# Designing an antibody Fv against an alphaproteobacterial response regulatory domain-containing protein

Target sequence: MNRRSPLADKRILVVEDEYFIARDLERMLRAADAIVVGPVATLEQGLTLAETQPIDAAVLDVNLAGERAFEIADRLSARDVPWTFLTGYDEWALPAAYRSASIVAKPFQADRIIRAIHALMPDKGRA

Starting Fv, numbered sequentially along each chain: VH: QVQLVQSGAEVKKPGASVKVSCKAFGYTFTSFFIHWVRQAPGQGLEWVGWINTNNGDTNYAQKFQGRVTMTRDTSISTAYMELSRLRSDDTAVYYCARSWTAPPFFTIWGQGTMVTVSS VL: DIQMTQSPSSVSASVGDRVTIACRASESVERYLNWYQQRPGKAPQLLIYAASNLYSGVPSRFSGSGSGTDFTLTINSLQPEDFATYYCQQINSDPLTFGGGTKLEIK

Here is the predicted structure of the unmutated complex.
Amino acid sequence: MNRRSPLADKRILVVEDEYFIARDLERMLRAADAIVVGPVATLEQGLTLAETQPIDAAVLDVNLAGERAFEIADRLSARDVPWTFLTGYDEWALPAAYRSASIVAKPFQADRIIRAIHALMPDKGRA
Amino acid sequence: QVQLVQSGAEVKKPGASVKVSCKAFGYTFTSFFIHWVRQAPGQGLEWVGWINTNNGDTNYAQKFQGRVTMTRDTSISTAYMELSRLRSDDTAVYYCARSWTAPPFFTIWGQGTMVTVSS
Amino acid sequence: DIQMTQSPSSVSASVGDRVTIACRASESVERYLNWYQQRPGKAPQLLIYAASNLYSGVPSRFSGSGSGTDFTLTINSLQPEDFATYYCQQINSDPLTFGGGTKLEIK
């Protein structure tokens, strides 16, 4: 289908502990023809999926019920899987190791998150 | 397969410049940083700097500032490192390595390019 | 710049031995420390990322531990292919500095 969304058939991991945000992310991604992995709400669940599932990209809430998503991000990076953080308005500076990380601020619209994920995968592979 | 392929060995005189290339295969070049690391004969590893292959931004270790220039050509998935005003202690194998933007885990390395600086 | 000190600079060991290599940072790098293996004439290869995580395809006889300033790489039951030089690297801040290396030689 030559008019499919840029995320068509891409497997997108969602790690987000806020029920309504997770539901909205799932809806937005499904509307873009993506395959949603998760959503999951905890660090442990996110680590399991990041290690075991085929994933094309991930969306990670920085703060998961008082824990930080950094270990999930590390596992994804080690697998060469792109990801972006979701951050709240009152989030502070990330550790220096993440100074170049992709960030999407909450609140966000579908257009913004779909573009952010697509930007992480600007090429369909190598020539 | 994912790989980085570097240009061949160079022999230079003191005061000259060298430009080493690093061509990427099997992955989206602009989604990862390229780092340059050198290793003098019998010595350890020394980080030279990185280039953001997407936008061309760079950061260099202070000891190379003013002598190193890192560039890329996204149309051919190739990164370059140019080192000027060469000295004999610049003799080393120069590696390129790929990392995700954060954290910088060097998951793929080029084969290395020997640069010899001698009179 | 964060300075990384590795010890020992070399170690001789036999197949089957347990080998431990230490790495110390001049200031805290939290858990942001990698370990690399470099075989003679080859480029380095990632072994351990973020202090304690095995990179894909790395045998389970390798393990990493530590945080802050003190880190350890352990090889349980040394194999002939482990004969190489090992480097730690802090990735907490630029410049991304390496330890001086530990050469592992067969006895």

All structures and binding outcomes here are computed predictions, with no laboratory measurement behind them.

## Round 1: VH T28K + VL I91M

VH T28K + VL I91M is predicted to leave binding about the same as in the starting design. In CDR-H1, lysine keeps threonine's contact with target P122, reaches target D123 and hydrogen-bonds to the backbone of target M121. In CDR-L3, methionine only grazes target A97, as isoleucine does. Elsewhere, contacts are both gained and lost, and may offset one another. The starting design remains the parent sequence, the best design so far and the basis for new changes.

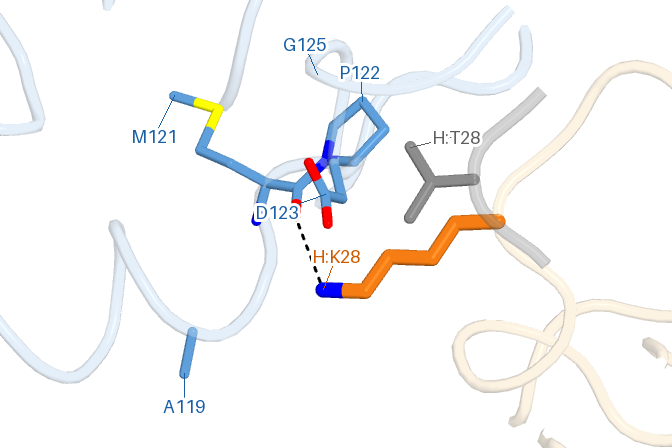
VH T28K near target M121, P122 and D123, with the old side chain in gray, the new one in orange and target residues in blue. Dashes in these pictures mark polar contacts in a single prediction; only those that persist from model to model count as bonds in the text.

## Round 2: VL I91T

VL I91T is predicted to destabilize the complex severely. The CDR-L3 isoleucine has only marginal contact with target A97, and the variant cannot be placed reliably on the target, so the contacts do not explain the loss. Since methionine is tolerated in round 1, this position may need a sizeable hydrophobic side chain to support the nearby loops. The change is dropped.

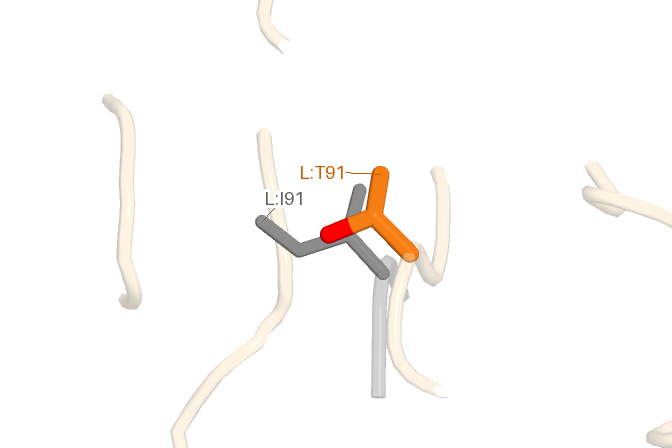
VL I91T, with no target residue close enough to be drawn.

## Round 3: VH G26N

VH G26N is predicted to be harmless, though of no benefit. Neither glycine nor asparagine holds a steady contact with the target from this CDR-H1 position. A backbone hydrogen bond appears between VL N92 and target R99, with no evident effect on the outcome. The parent sequence stays as it is.

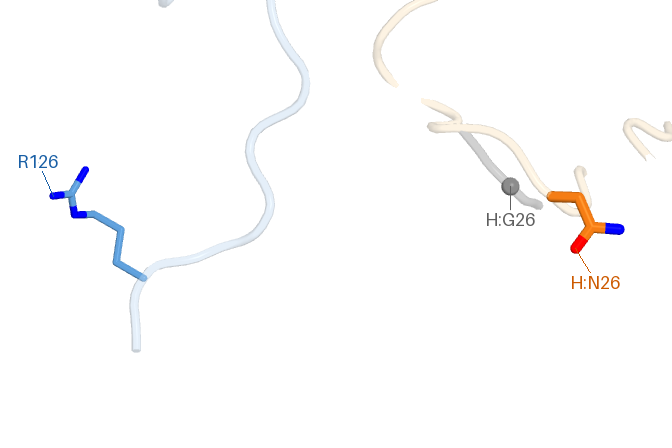
VH G26N, shown with target R126.

## Round 4: VH T101P

VH T101P is predicted to strengthen binding. Threonine in CDR-H3 only brushes target S100, whereas proline rests against it. The neighbors adjust: VH W100 gains contact with target D80 and a hydrogen bond to the backbone of target S77, and VH P103 meets that same serine. Lost are the contact of VH F32 with target D80 and the hydrogen bonds from VH A102 to target S77 and from VL Y32 to target Y98.

Proline's ring restricts the backbone, so the gain may come from holding the loop in a suitable shape as well as from closer packing. VH P101 enters the parent sequence.

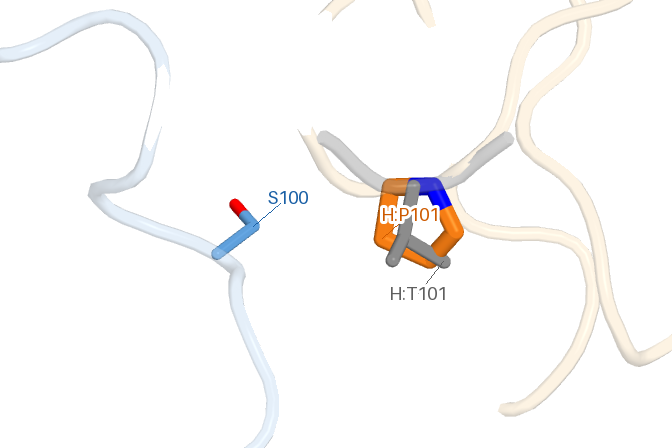
VH T101P beside target S100.

## Round 5: VH F105Y

VH F105Y is predicted to weaken binding greatly. In the parent sequence, this CDR-H3 phenylalanine lies against D74 and S77 on a target helix; with tyrosine, no dependable binding arrangement emerges. Tyrosine adds only a hydroxyl, which suggests that the site lacks either room or a hydrogen-bond partner for it. Phenylalanine stays.

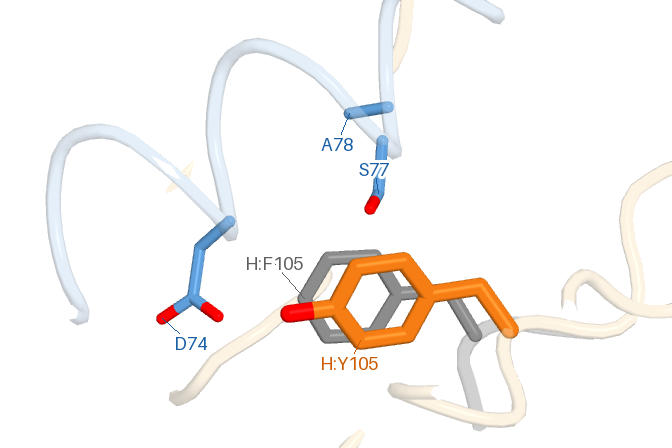
VH F105Y with target D74, S77 and A78.

## Round 6: VH W100R

VH W100R is predicted to stabilize the complex by a large margin. Arginine at this CDR-H3 position keeps tryptophan's packing against target S77, D80 and P82, but gives up the hydrogen bond to the serine's backbone. Around it, VH F32 returns to target D80 and VH T107 hydrogen-bonds to that aspartate. VH A102 recovers its backbone hydrogen bond to target S77, while VH P103 loses contact there.

A flexible, positive side chain plausibly suits this acidic spot and lets its neighbors settle, although the arginine shows no salt bridge of its own. The parent sequence now carries VH W100R + T101P.

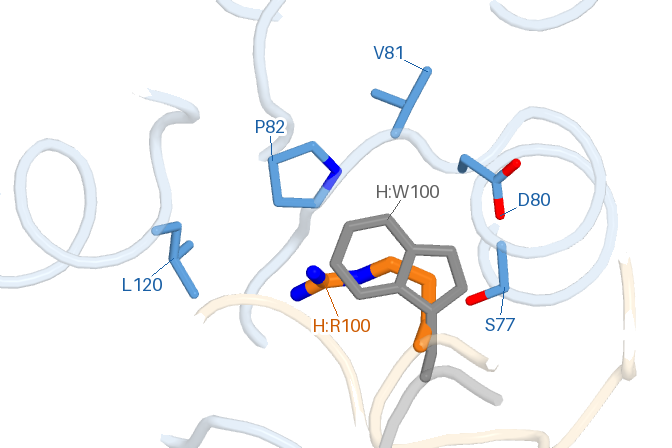
VH W100R among target S77, D80, V81 and P82.

## Round 7: VH P101L

VH P101L is predicted to be harmful. Although leucine is larger, it scarcely reaches target S100, against which proline packs. It also frees the backbone, so the result fits the idea that loop shape matters more here than hydrophobic bulk. Proline is retained.

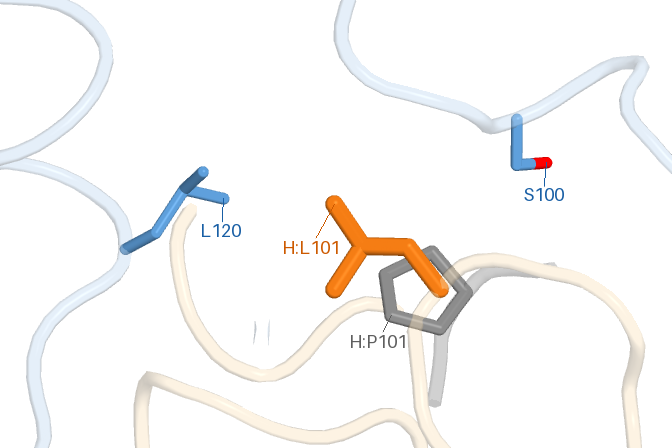
VH P101L with target S100 and L120.

## Round 8: VH F105K + VL R31K

Together, VH F105K + VL R31K are predicted to destabilize the complex sharply. In the parent sequence, VH F105 covers target D74, S77 and A78, while VL R31 in CDR-L1 forms a salt bridge with target D74 and a hydrogen bond to target Y98. The variant's placement is too uncertain to assign contacts. Lysine offers neither a flat ring nor arginine's broad hydrogen-bonding head, so either change could be responsible. Neither is kept.

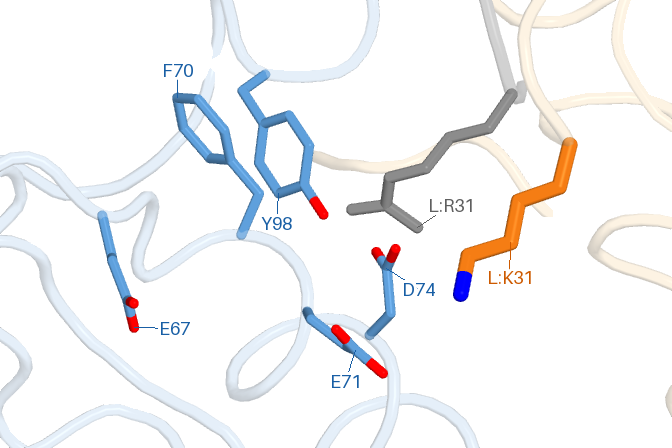
VL R31K near target F70, E71, D74 and Y98.

## Round 9: VH P101H + VL Y32M

The pair VH P101H + VL Y32M is predicted to weaken binding. Histidine preserves the packing against target S100. In CDR-L1, tyrosine spans target P95, A97 and Y98, but methionine meets only the alanine. New hydrogen bonds from VH F29 and T30 to the backbone of target G125 and K124, respectively, do not make up the difference. The cost may lie in the lost aromatic surface, the lost proline rigidity or both. The parent sequence is unchanged.

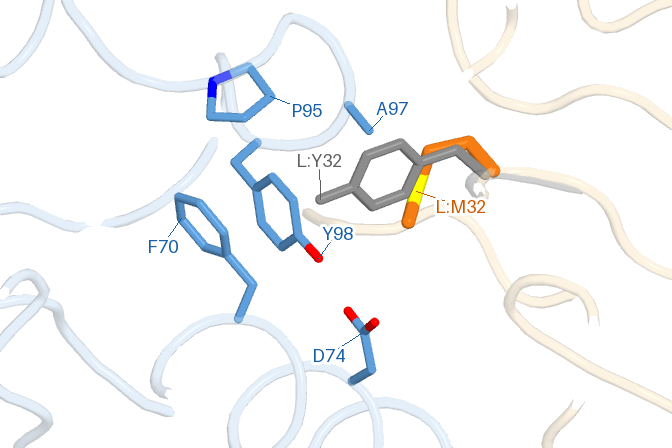
VL Y32M with target P95, A97 and Y98.

## Round 10: VL S93Q

VL S93Q is predicted to make little difference to binding. Serine in CDR-L3 only skims target R99, and the longer glutamine does the same, finding no new partner for its amide. The change is not carried forward.

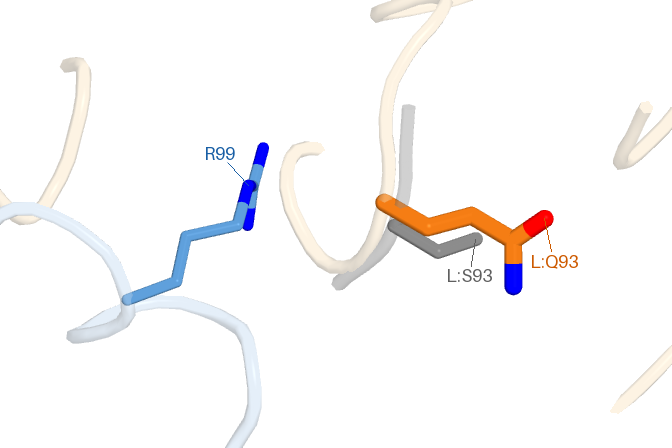
VL S93Q near target R99.

## Round 11: VH F33L + VH P101K

VH F33L + VH P101K is predicted to be very harmful. In the parent sequence, the CDR-H1 phenylalanine and the CDR-H3 proline both press against target S100. Leucine has no steady contact with the target, and lysine hardly meets the serine. Added packing of VH R98 against target D80 and VH T107 against target A78 does not compensate. Loosening both contacts at target S100 may explain the large loss, but the shares of the two changes cannot be separated. Both are discarded.

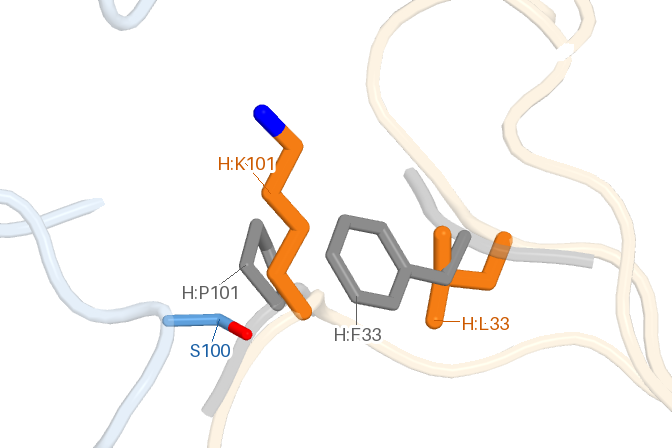
VH F33L + VH P101K around target S100.

## Round 12: VL D94E

VL D94E is predicted to be neutral for binding. Glutamate preserves the negative charge at this CDR-L3 position and the salt bridge with target R99. Elsewhere, the hydrogen bond from VH T107 to target D80 disappears at no apparent cost. The change is not adopted.

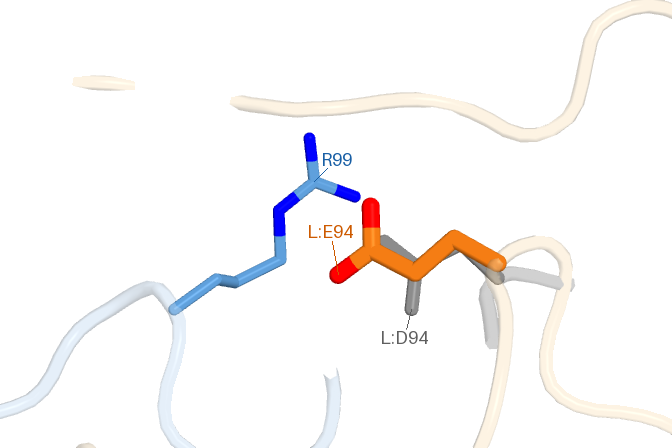
VL D94E beside target R99.

## Round 13: VL D94A + VL P95S

VL D94A + VL P95S is predicted to be helpful. Alanine gives up the salt bridge with target R99 and only grazes that residue, while neither proline nor serine at VL position 95 has a steady target contact. Nearby, VL N92 gains a hydrogen bond to the backbone of target A96.

One reading is that CDR-L3 relaxes into a better fit, and that the salt bridge is worth little, as is common for charge pairs exposed to water. Neither change is tested alone, so the credit belongs to the pair. Both join the parent sequence.

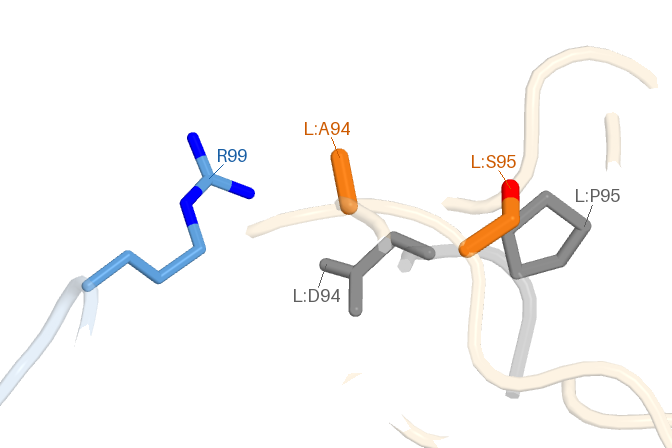
VL D94A + VL P95S with target R99.

## Round 14: VL Y55F

With VL Y55F, the complex is predicted to be about as stable as before. Either ring in CDR-L2 makes only glancing contact with target A78, so the hydroxyl seems dispensable. VL R31 loses its hydrogen bond to target Y98 without a clear penalty. The parent sequence keeps tyrosine.

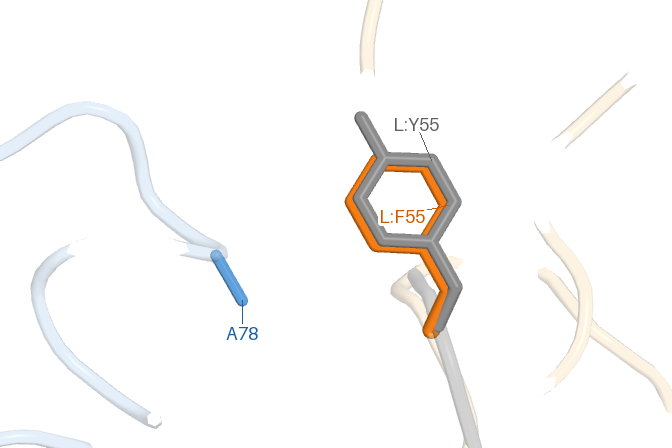
VL Y55F near target A78.

## Round 15: VH R100Y

VH R100Y is predicted to destabilize the complex. Tyrosine keeps contact with target S77 and P82, and both touches target W83 and hydrogen-bonds to its backbone. However, it loses arginine's contact with target D80, and VH P101 no longer packs against target S100. Tyrosine and tryptophan each bond to the target backbone yet fare worse than arginine, suggesting that charge or flexibility matters more here. Arginine stays.

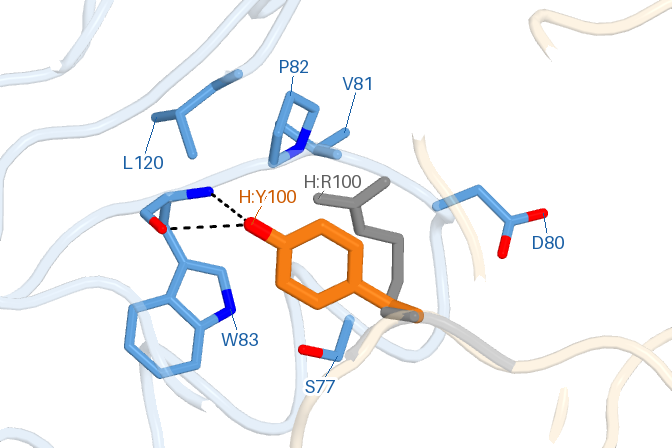
VH R100Y among target S77, D80, P82 and W83.

## What the predictions favor

The best design carries VH W100R + T101P and VL D94A + P95S. It is predicted to bind far more strongly than the starting Fv, and its interface is modelled with confidence.

Final sequence: VH: QVQLVQSGAEVKKPGASVKVSCKAFGYTFTSFFIHWVRQAPGQGLEWVGWINTNNGDTNYAQKFQGRVTMTRDTSISTAYMELSRLRSDDTAVYYCARSRPAPPFFTIWGQGTMVTVSS VL: DIQMTQSPSSVSASVGDRVTIACRASESVERYLNWYQQRPGKAPQLLIYAASNLYSGVPSRFSGSGSGTDFTLTINSLQPEDFATYYCQQINSASLTFGGGTKLEIK

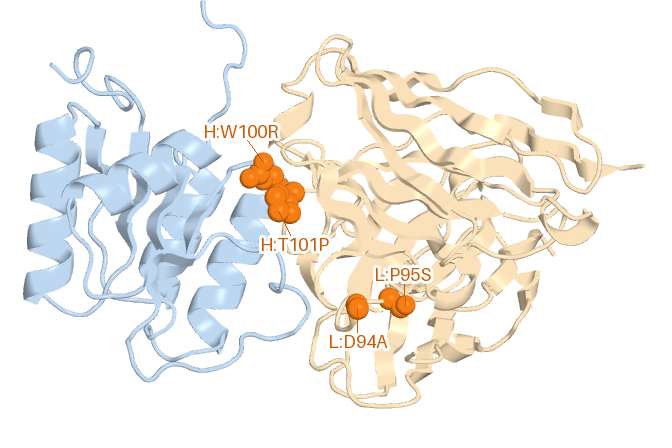
The whole final complex, with the target in pale blue, the binder in pale orange and the side chains that differ from the start as orange spheres.

The predictions favor a binder that meets the acidic stretch from target D74 to D80 with arginines and aromatic rings. VL R31 and VH R98 supply the salt bridges, while VH F105, VH F32 and VL Y49 supply packing. At VH position 100, arginine is preferred to either aromatic residue tried.

Along the loop from target P95 to A101, they favor close fit: VH P101 and F33 against target S100, the ring of VL Y32 across target P95, A97 and Y98, and a hydrophobic residue at VL position 91. In CDR-L3, VL A94 with S95 is preferred even at the price of a salt bridge. The changes tried at VH positions 26 and 28 and VL positions 55 and 93 make little difference.

The predictions argue against tyrosine at VH position 105, threonine at VL position 91 and replacing the proline at VH position 101. They also caution against changing VH F33, VL R31 or VL Y32, although that evidence comes only from paired changes.